Engineer: An arginine stands out from a helix of our target, an HTH cro/C1-type domain-containing protein from Microbacteriaceae, amid a patch of mixed charges. Facing it is a 92-residue minibinder.

The target sequence: MADDRTPAQKIVGKRISALRAERHISQQDLGELADIHFTNIGKIERGEVNPTLVTLLRIAVALEVDVGELIQGLSAEALPSKTHKITVSELIAARAKGSPV

The starting binder: MNKKIVKKIGFKMFDKFVDFADEQKKKGVSEKIINKLDLADDMALIFLHKNGTEDMEKFLDYLENEFKAKGDDYNLELVKFLKKVFKKLIKQ

In silico complex, binder last:
Amino acid sequence: MADDRTPAQKIVGKRISALRAERHISQQDLGELADIHFTNIGKIERGEVNPTLVTLLRIAVALEVDVGELIQGLSAEALPSKTHKITVSELIAARAKGSPV
Amino acid sequence: MNKKIVKKIGFKMFDKFVDFADEQKKKGVSEKIINKLDLADDMALIFLHKNGTEDMEKFLDYLENEFKAKGDDYNLELVKFLKKVFKKLIKQ
């Protein structure tokens, strides 16, 4: 299969790997603490899966960090290929210029 | 030992490990073997964060000898790669 990881998944995974290694615990240790099978920890850290919000929270609690630490600073570049048409600001600006429609 | 430098080196080594694992997957290496590569990389990263950079080459030499003795060719190749990556990073 072609690489379908997003930059966000890679960034978050790398942060998890670093936070875990800083605490000197293995993927198996983190899996036990977070109630996640350790091979799934490996997939998450390599950015191969998109963890759910609850999964990220389990990991953050296990690592004793704020879940925000895992996702902070993610921007539009971390999203998969862009499919959005306009930003909220662009929409607001278009409406303020008095479009009859 | 500077913790900021250790974290930066660890980040870069992990990025290179992921590249290595991706190349192995492209060659058809099974997920089971990739998971074992994860474990070896994990030992190296934990050692780095625990002990800093000073003894890292000695530890990687130790891992290389262990995997050679076990006949674990996949992890032997990984450790040789990590040694090259680490040497480049500490020269920067």

Analyst: That arginine is target R46, and the binder's first two helices both reach it. Every structure and outcome here is computed, and none comes from an experiment. Each design is compared with the reference, meaning the best binder so far.

Engineer: What does D41H do, in the binder's second helix?

Analyst: It is predicted to boost binding and becomes the reference. Neither side chain keeps a steady target contact, so the effect is presumably indirect. Nearby, binder L45 now rests on target A21, and binder I46 on target I25.

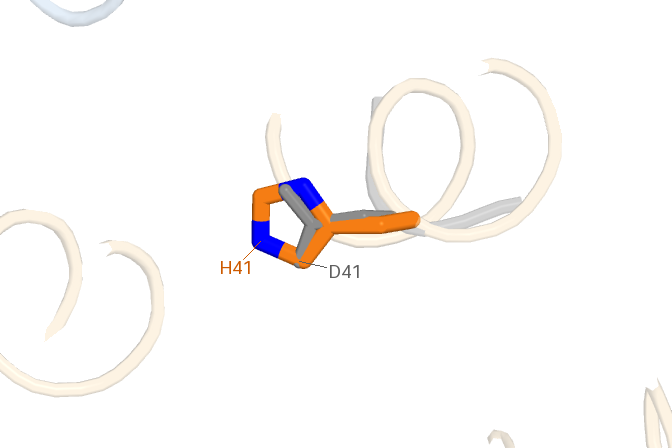
D41H, with the old side chain gray and the new one orange; target residues, blue in close-ups, are too distant to appear. Only one of the repeated predictions is pictured each time, with dashes for its possible hydrogen bonds; the text goes by what most predictions agree on, which may be fewer bonds.

Engineer: And V29A, in the loop between those helices?

Analyst: Computed binding drops sharply, so V29 stays. The complex cannot be modelled reliably. V29 has no lasting target contact, so the contacts leave this unexplained.

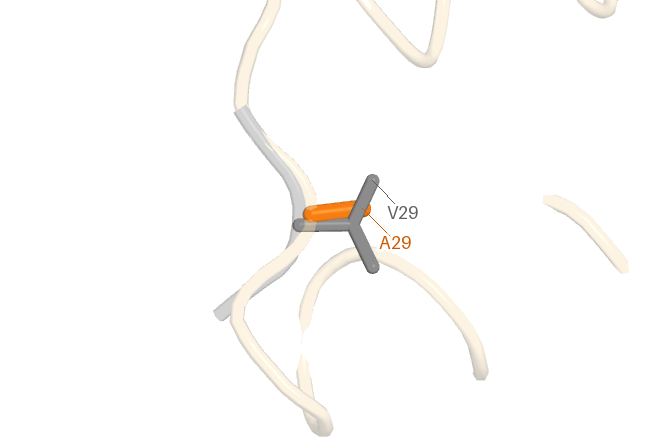
V29A, overlaid on the reference pose, with no target residue in range.

Engineer: What about D38S, in helix 2?

Analyst: It is predicted to bind far more weakly, with no dependable pose. We keep D38, which hydrogen-bonds to target Q27 and lies against target R46 in a salt bridge. Serine, shorter and neutral, probably cannot replace that pairing.

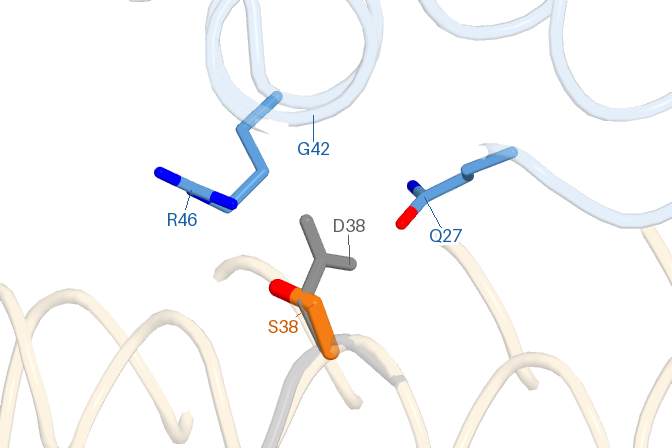
D38S on the reference pose, beside target Q27, G42 and R46.

Engineer: How does F14H fare, in helix 1?

Analyst: Computed binding goes up, and H14 joins H41 in the reference. Like phenylalanine, histidine lies against target K14 and E45, but it adds hydrogen bonds to target S17 and the E45 backbone. A polar ring seems to suit this polar spot.

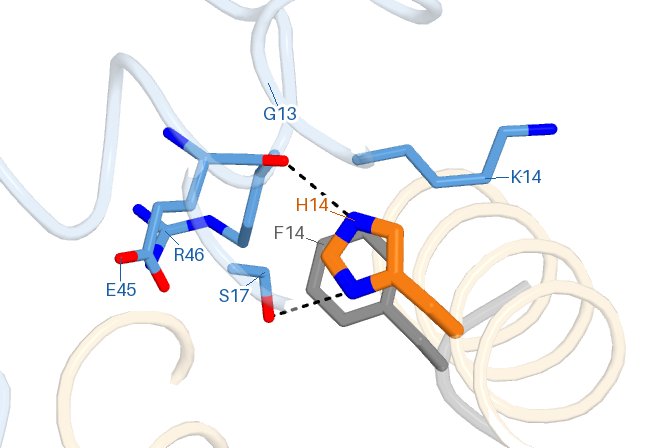
F14H among target K14, S17, E45 and R46.

Engineer: What happens with E31R, in helix 2?

Analyst: Predicted binding is about the same, so the reference stands. Glutamate's salt bridge to target K43 gives way to one between arginine and target E48. That may offset the new positive charge near target K43 and R46.

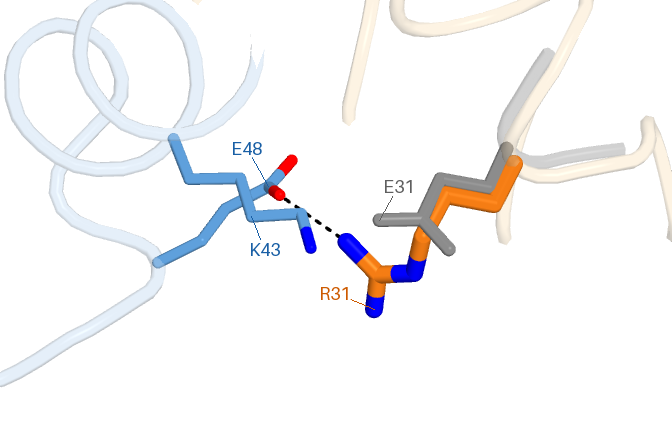
E31R with target K43 and E48.

Engineer: And D22E, in helix 1?

Analyst: Computed binding hardly moves, and D22 stays. The mutation loses a salt bridge to target R5 but also escapes the like charges of target D3 and E48, perhaps an even trade.

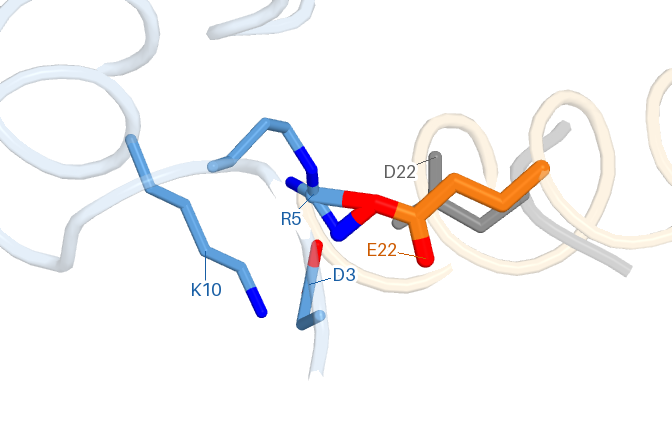
D22E near target D3, R5 and K10.

Engineer: What about E31D?

Analyst: It is predicted to bind about as well, leaving the reference unchanged. The shorter acid loses the bridge to target K43, which suggests that pairing is dispensable.

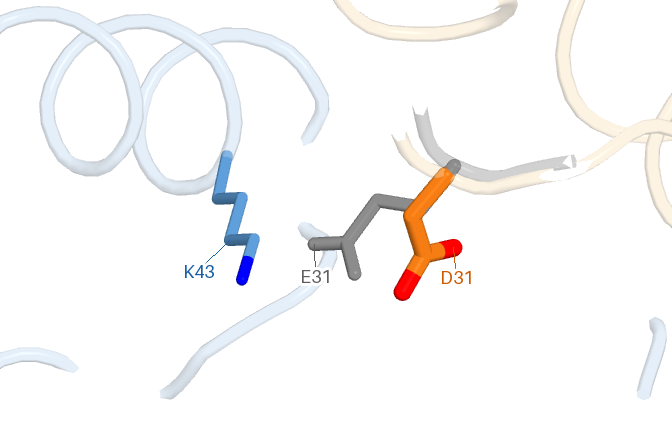
E31D beside target K43.

Engineer: What does F17D do, in helix 1?

Analyst: It is predicted to diminish binding greatly, and no reliable complex emerges. We retain F17, whose ring lies against target R46. Aspartate offers an opposite charge, but apparently that cannot replace a broad aromatic surface.

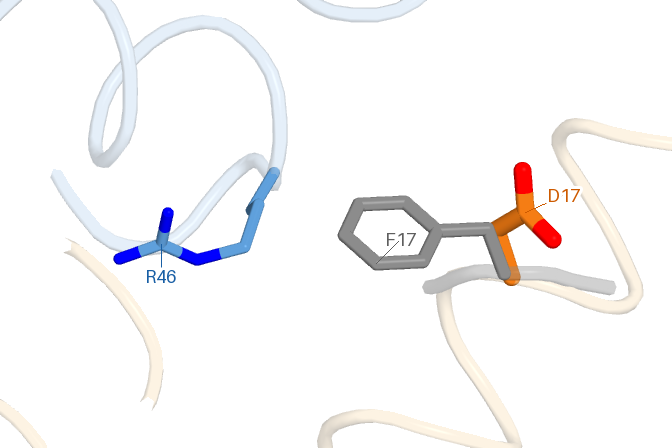
F17D, placed on the reference pose by target R46.

Engineer: And I5K with F11L, both in helix 1?

Analyst: This design is predicted to bind more tightly, so both mutations are carried forward. Position 5 has no steady target contact either way. Leucine keeps phenylalanine's contact with target K14 but not A18. Meanwhile, binder E31 switches its salt bridge from target K43 to R46, and binder D38 gains a hydrogen bond to target Q27. Neither mutation can be credited alone.

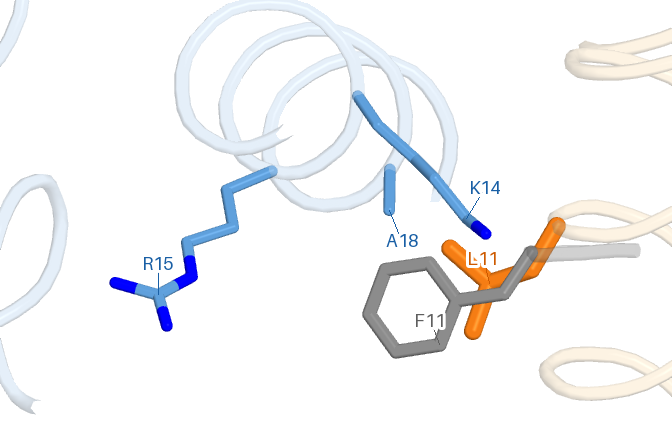
F11L with target K14, R15 and A18.

Engineer: How about H49A, in helix 2?

Analyst: Computed binding goes down, so H49 remains. Histidine touches target A21 and E22, and its backbone hydrogen-bonds to target H24. Alanine keeps only the A21 contact, probably covering too little of this patch.

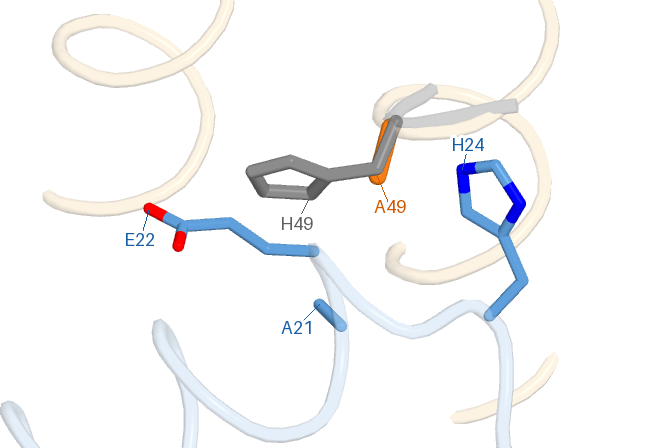
H49A facing target A21, E22 and H24.

Engineer: What comes of H14Y with F17A?

Analyst: Predicted binding falls steeply, and the pair is dropped. There is no trustworthy pose to inspect. Tyrosine may disrupt histidine's hydrogen bonds to target S17 and E45, while alanine removes the ring against target R46, but their effects cannot be separated.

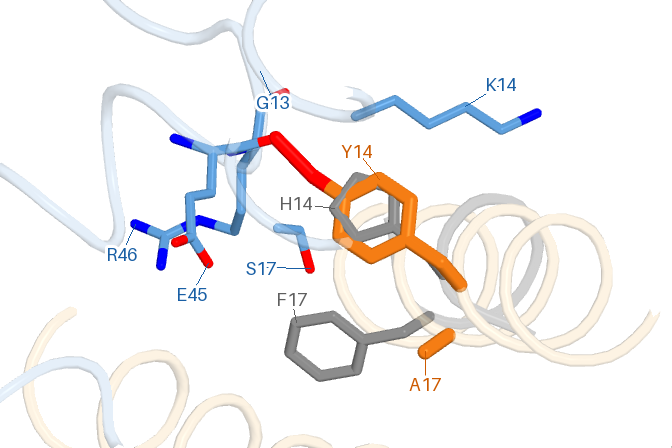
H14Y and F17A with target K14, S17, E45 and R46.

Engineer: And L11F with H49R?

Analyst: That design is predicted to bind more weakly, so the reference holds. Phenylalanine regains target A18, but arginine keeps only target A21 among histidine's partners. Binder K7 also loses its bridge to target E22, and binder V18 its contact with target R46. Either mutation could be responsible.

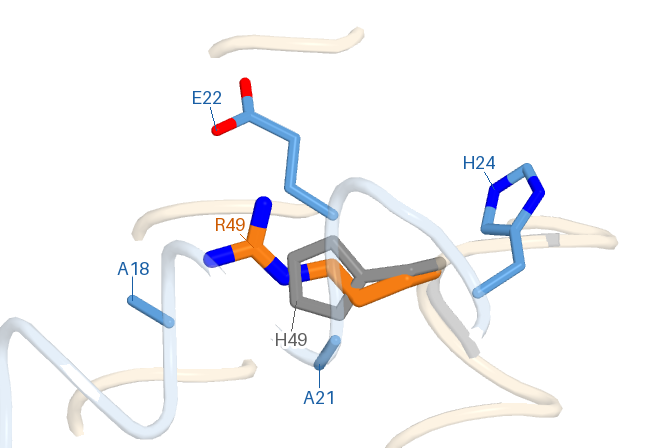
H49R near target A18, A21, E22 and H24.

Engineer: What does L45V do, in helix 2?

Analyst: Computed binding stays roughly level, and we keep L45. Leucine rests on target A21, whereas the shorter valine only grazes it, so close packing there appears optional.

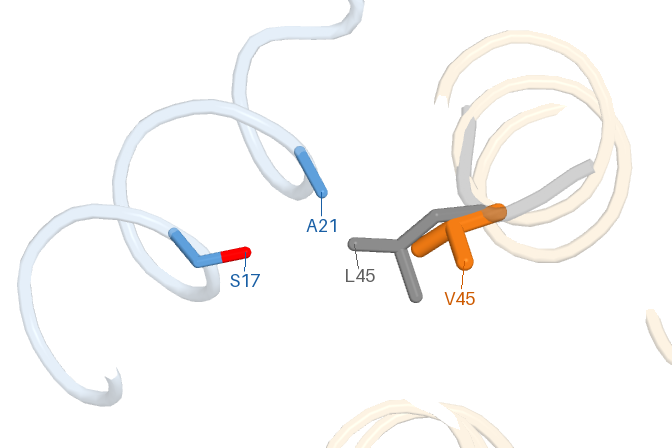
L45V beside target S17 and A21.

Engineer: And K36D, on the same helix?

Analyst: There is little change in predicted binding, and K36 stays. Neither residue steadily engages the target, which may be why reversing the charge is tolerated.

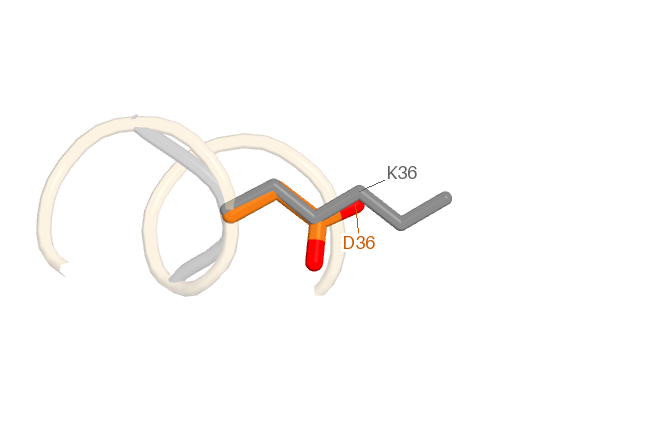
K36D, with no target residue near enough to draw.

Engineer: What about V18P, in helix 1?

Analyst: It is predicted to bind much more weakly and is set aside. Valine sits against target R46, whereas the proline design has no convincing placement. Proline lacks the backbone hydrogen that helices use for bonding, so it may distort this one.

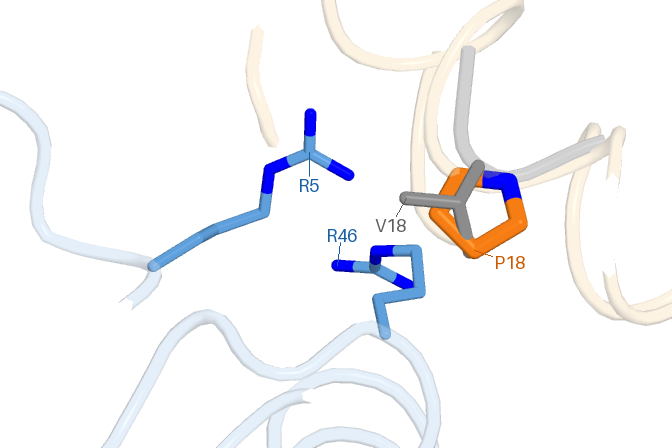
V18P with target R5 and R46.

Engineer: How do F17L and K25R fare together, in helix 1?

Analyst: Computed binding goes down a long way, so neither is kept. Leucine only brushes target R46, where phenylalanine lies against it. Arginine preserves lysine's bridge to target E48, but its positive charge now sits near target R46 instead of R5. Lost packing, repulsion or both could contribute.

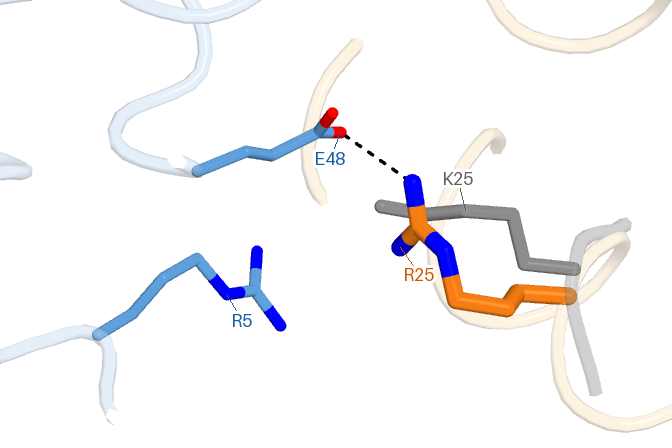
K25R near target R5 and E48.

Engineer: And K7R with H14R, on that helix too?

Analyst: The pair is predicted to diminish binding severely, yields no credible pose and is discarded. In the reference, binder K7 pairs with target E22, and binder H14 hydrogen-bonds to target S17 and E45. A long arginine may not fit the histidine's place, though this design does not isolate that.

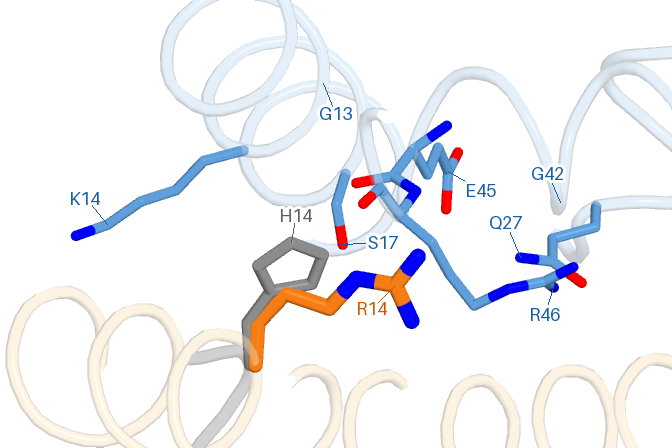
H14R, overlaid on the reference pose among target K14, S17, E45 and R46.

Engineer: What happens with V18E?

Analyst: It is predicted to bind far more weakly, so V18 stays. Glutamate still touches target R46 and even adds a salt bridge to target R5, while binder D42 loses its packing against target Q27. The contacts do not readily explain so large a loss.

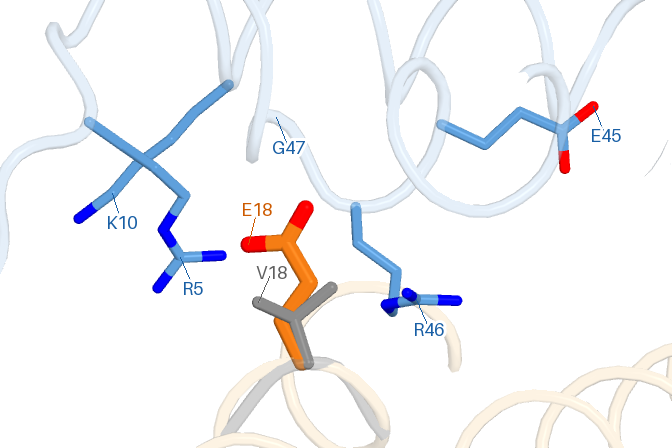
V18E with target R5, K10, E45 and R46.

Engineer: And D22K?

Analyst: Computed binding plunges, and the reference keeps D22. No reliable pose is found. Since D22E loses the bridge to target R5 without harm, the likelier trouble is adding a positive charge near that arginine.

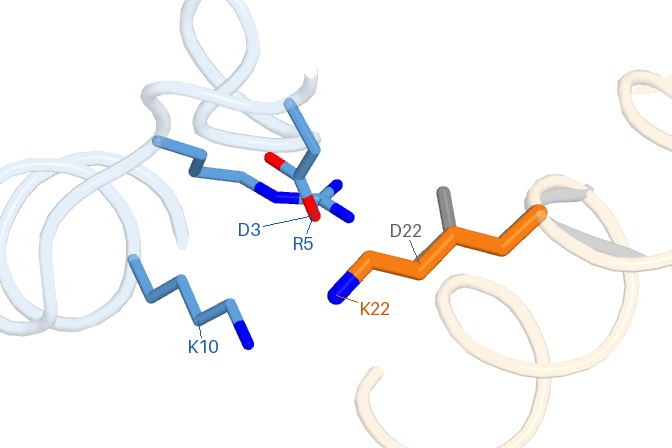
D22K on the reference pose, near target D3, R5 and K10.

Engineer: Which design is best overall?

Analyst: The one carrying I5K, F11L, F14H and D41H. It is predicted to bind far more tightly than the start, with a confidently modelled interface.

Its sequence: MNKKKVKKIGLKMHDKFVDFADEQKKKGVSEKIINKLDLAHDMALIFLHKNGTEDMEKFLDYLENEFKAKGDDYNLELVKFLKKVFKKLIKQ

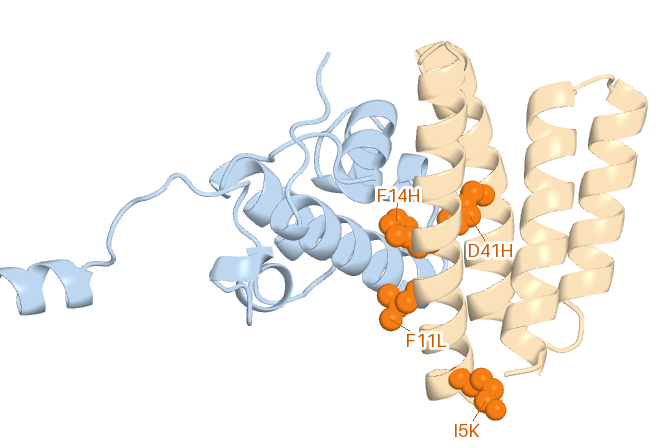
The final complex, with the target pale blue, the binder pale orange and the mutated side chains as orange spheres.

Engineer: So what does this target want from a binder?

Analyst: The predictions favor surrounding target R46 with both nonpolar surface and negative charge: an aromatic ring at binder position 17, valine at 18 and aspartate at 38. They favor histidine at binder position 14, hydrogen-bonding to target S17 and the E45 backbone, and another at 49, spanning target A21, E22 and H24. Binder K7, D15 and D42 pair with target E22, K14 and R20 respectively, though none is tested alone.

On the binder, the predictions argue against an acid at 17 or 18, proline at 18, serine at 38 and lysine at 22. Positions 31, 36 and 45 tolerate the mutations tried. Residues without steady contacts still deserve care, since computed binding favors histidine over aspartate at 41 and valine over alanine at 29.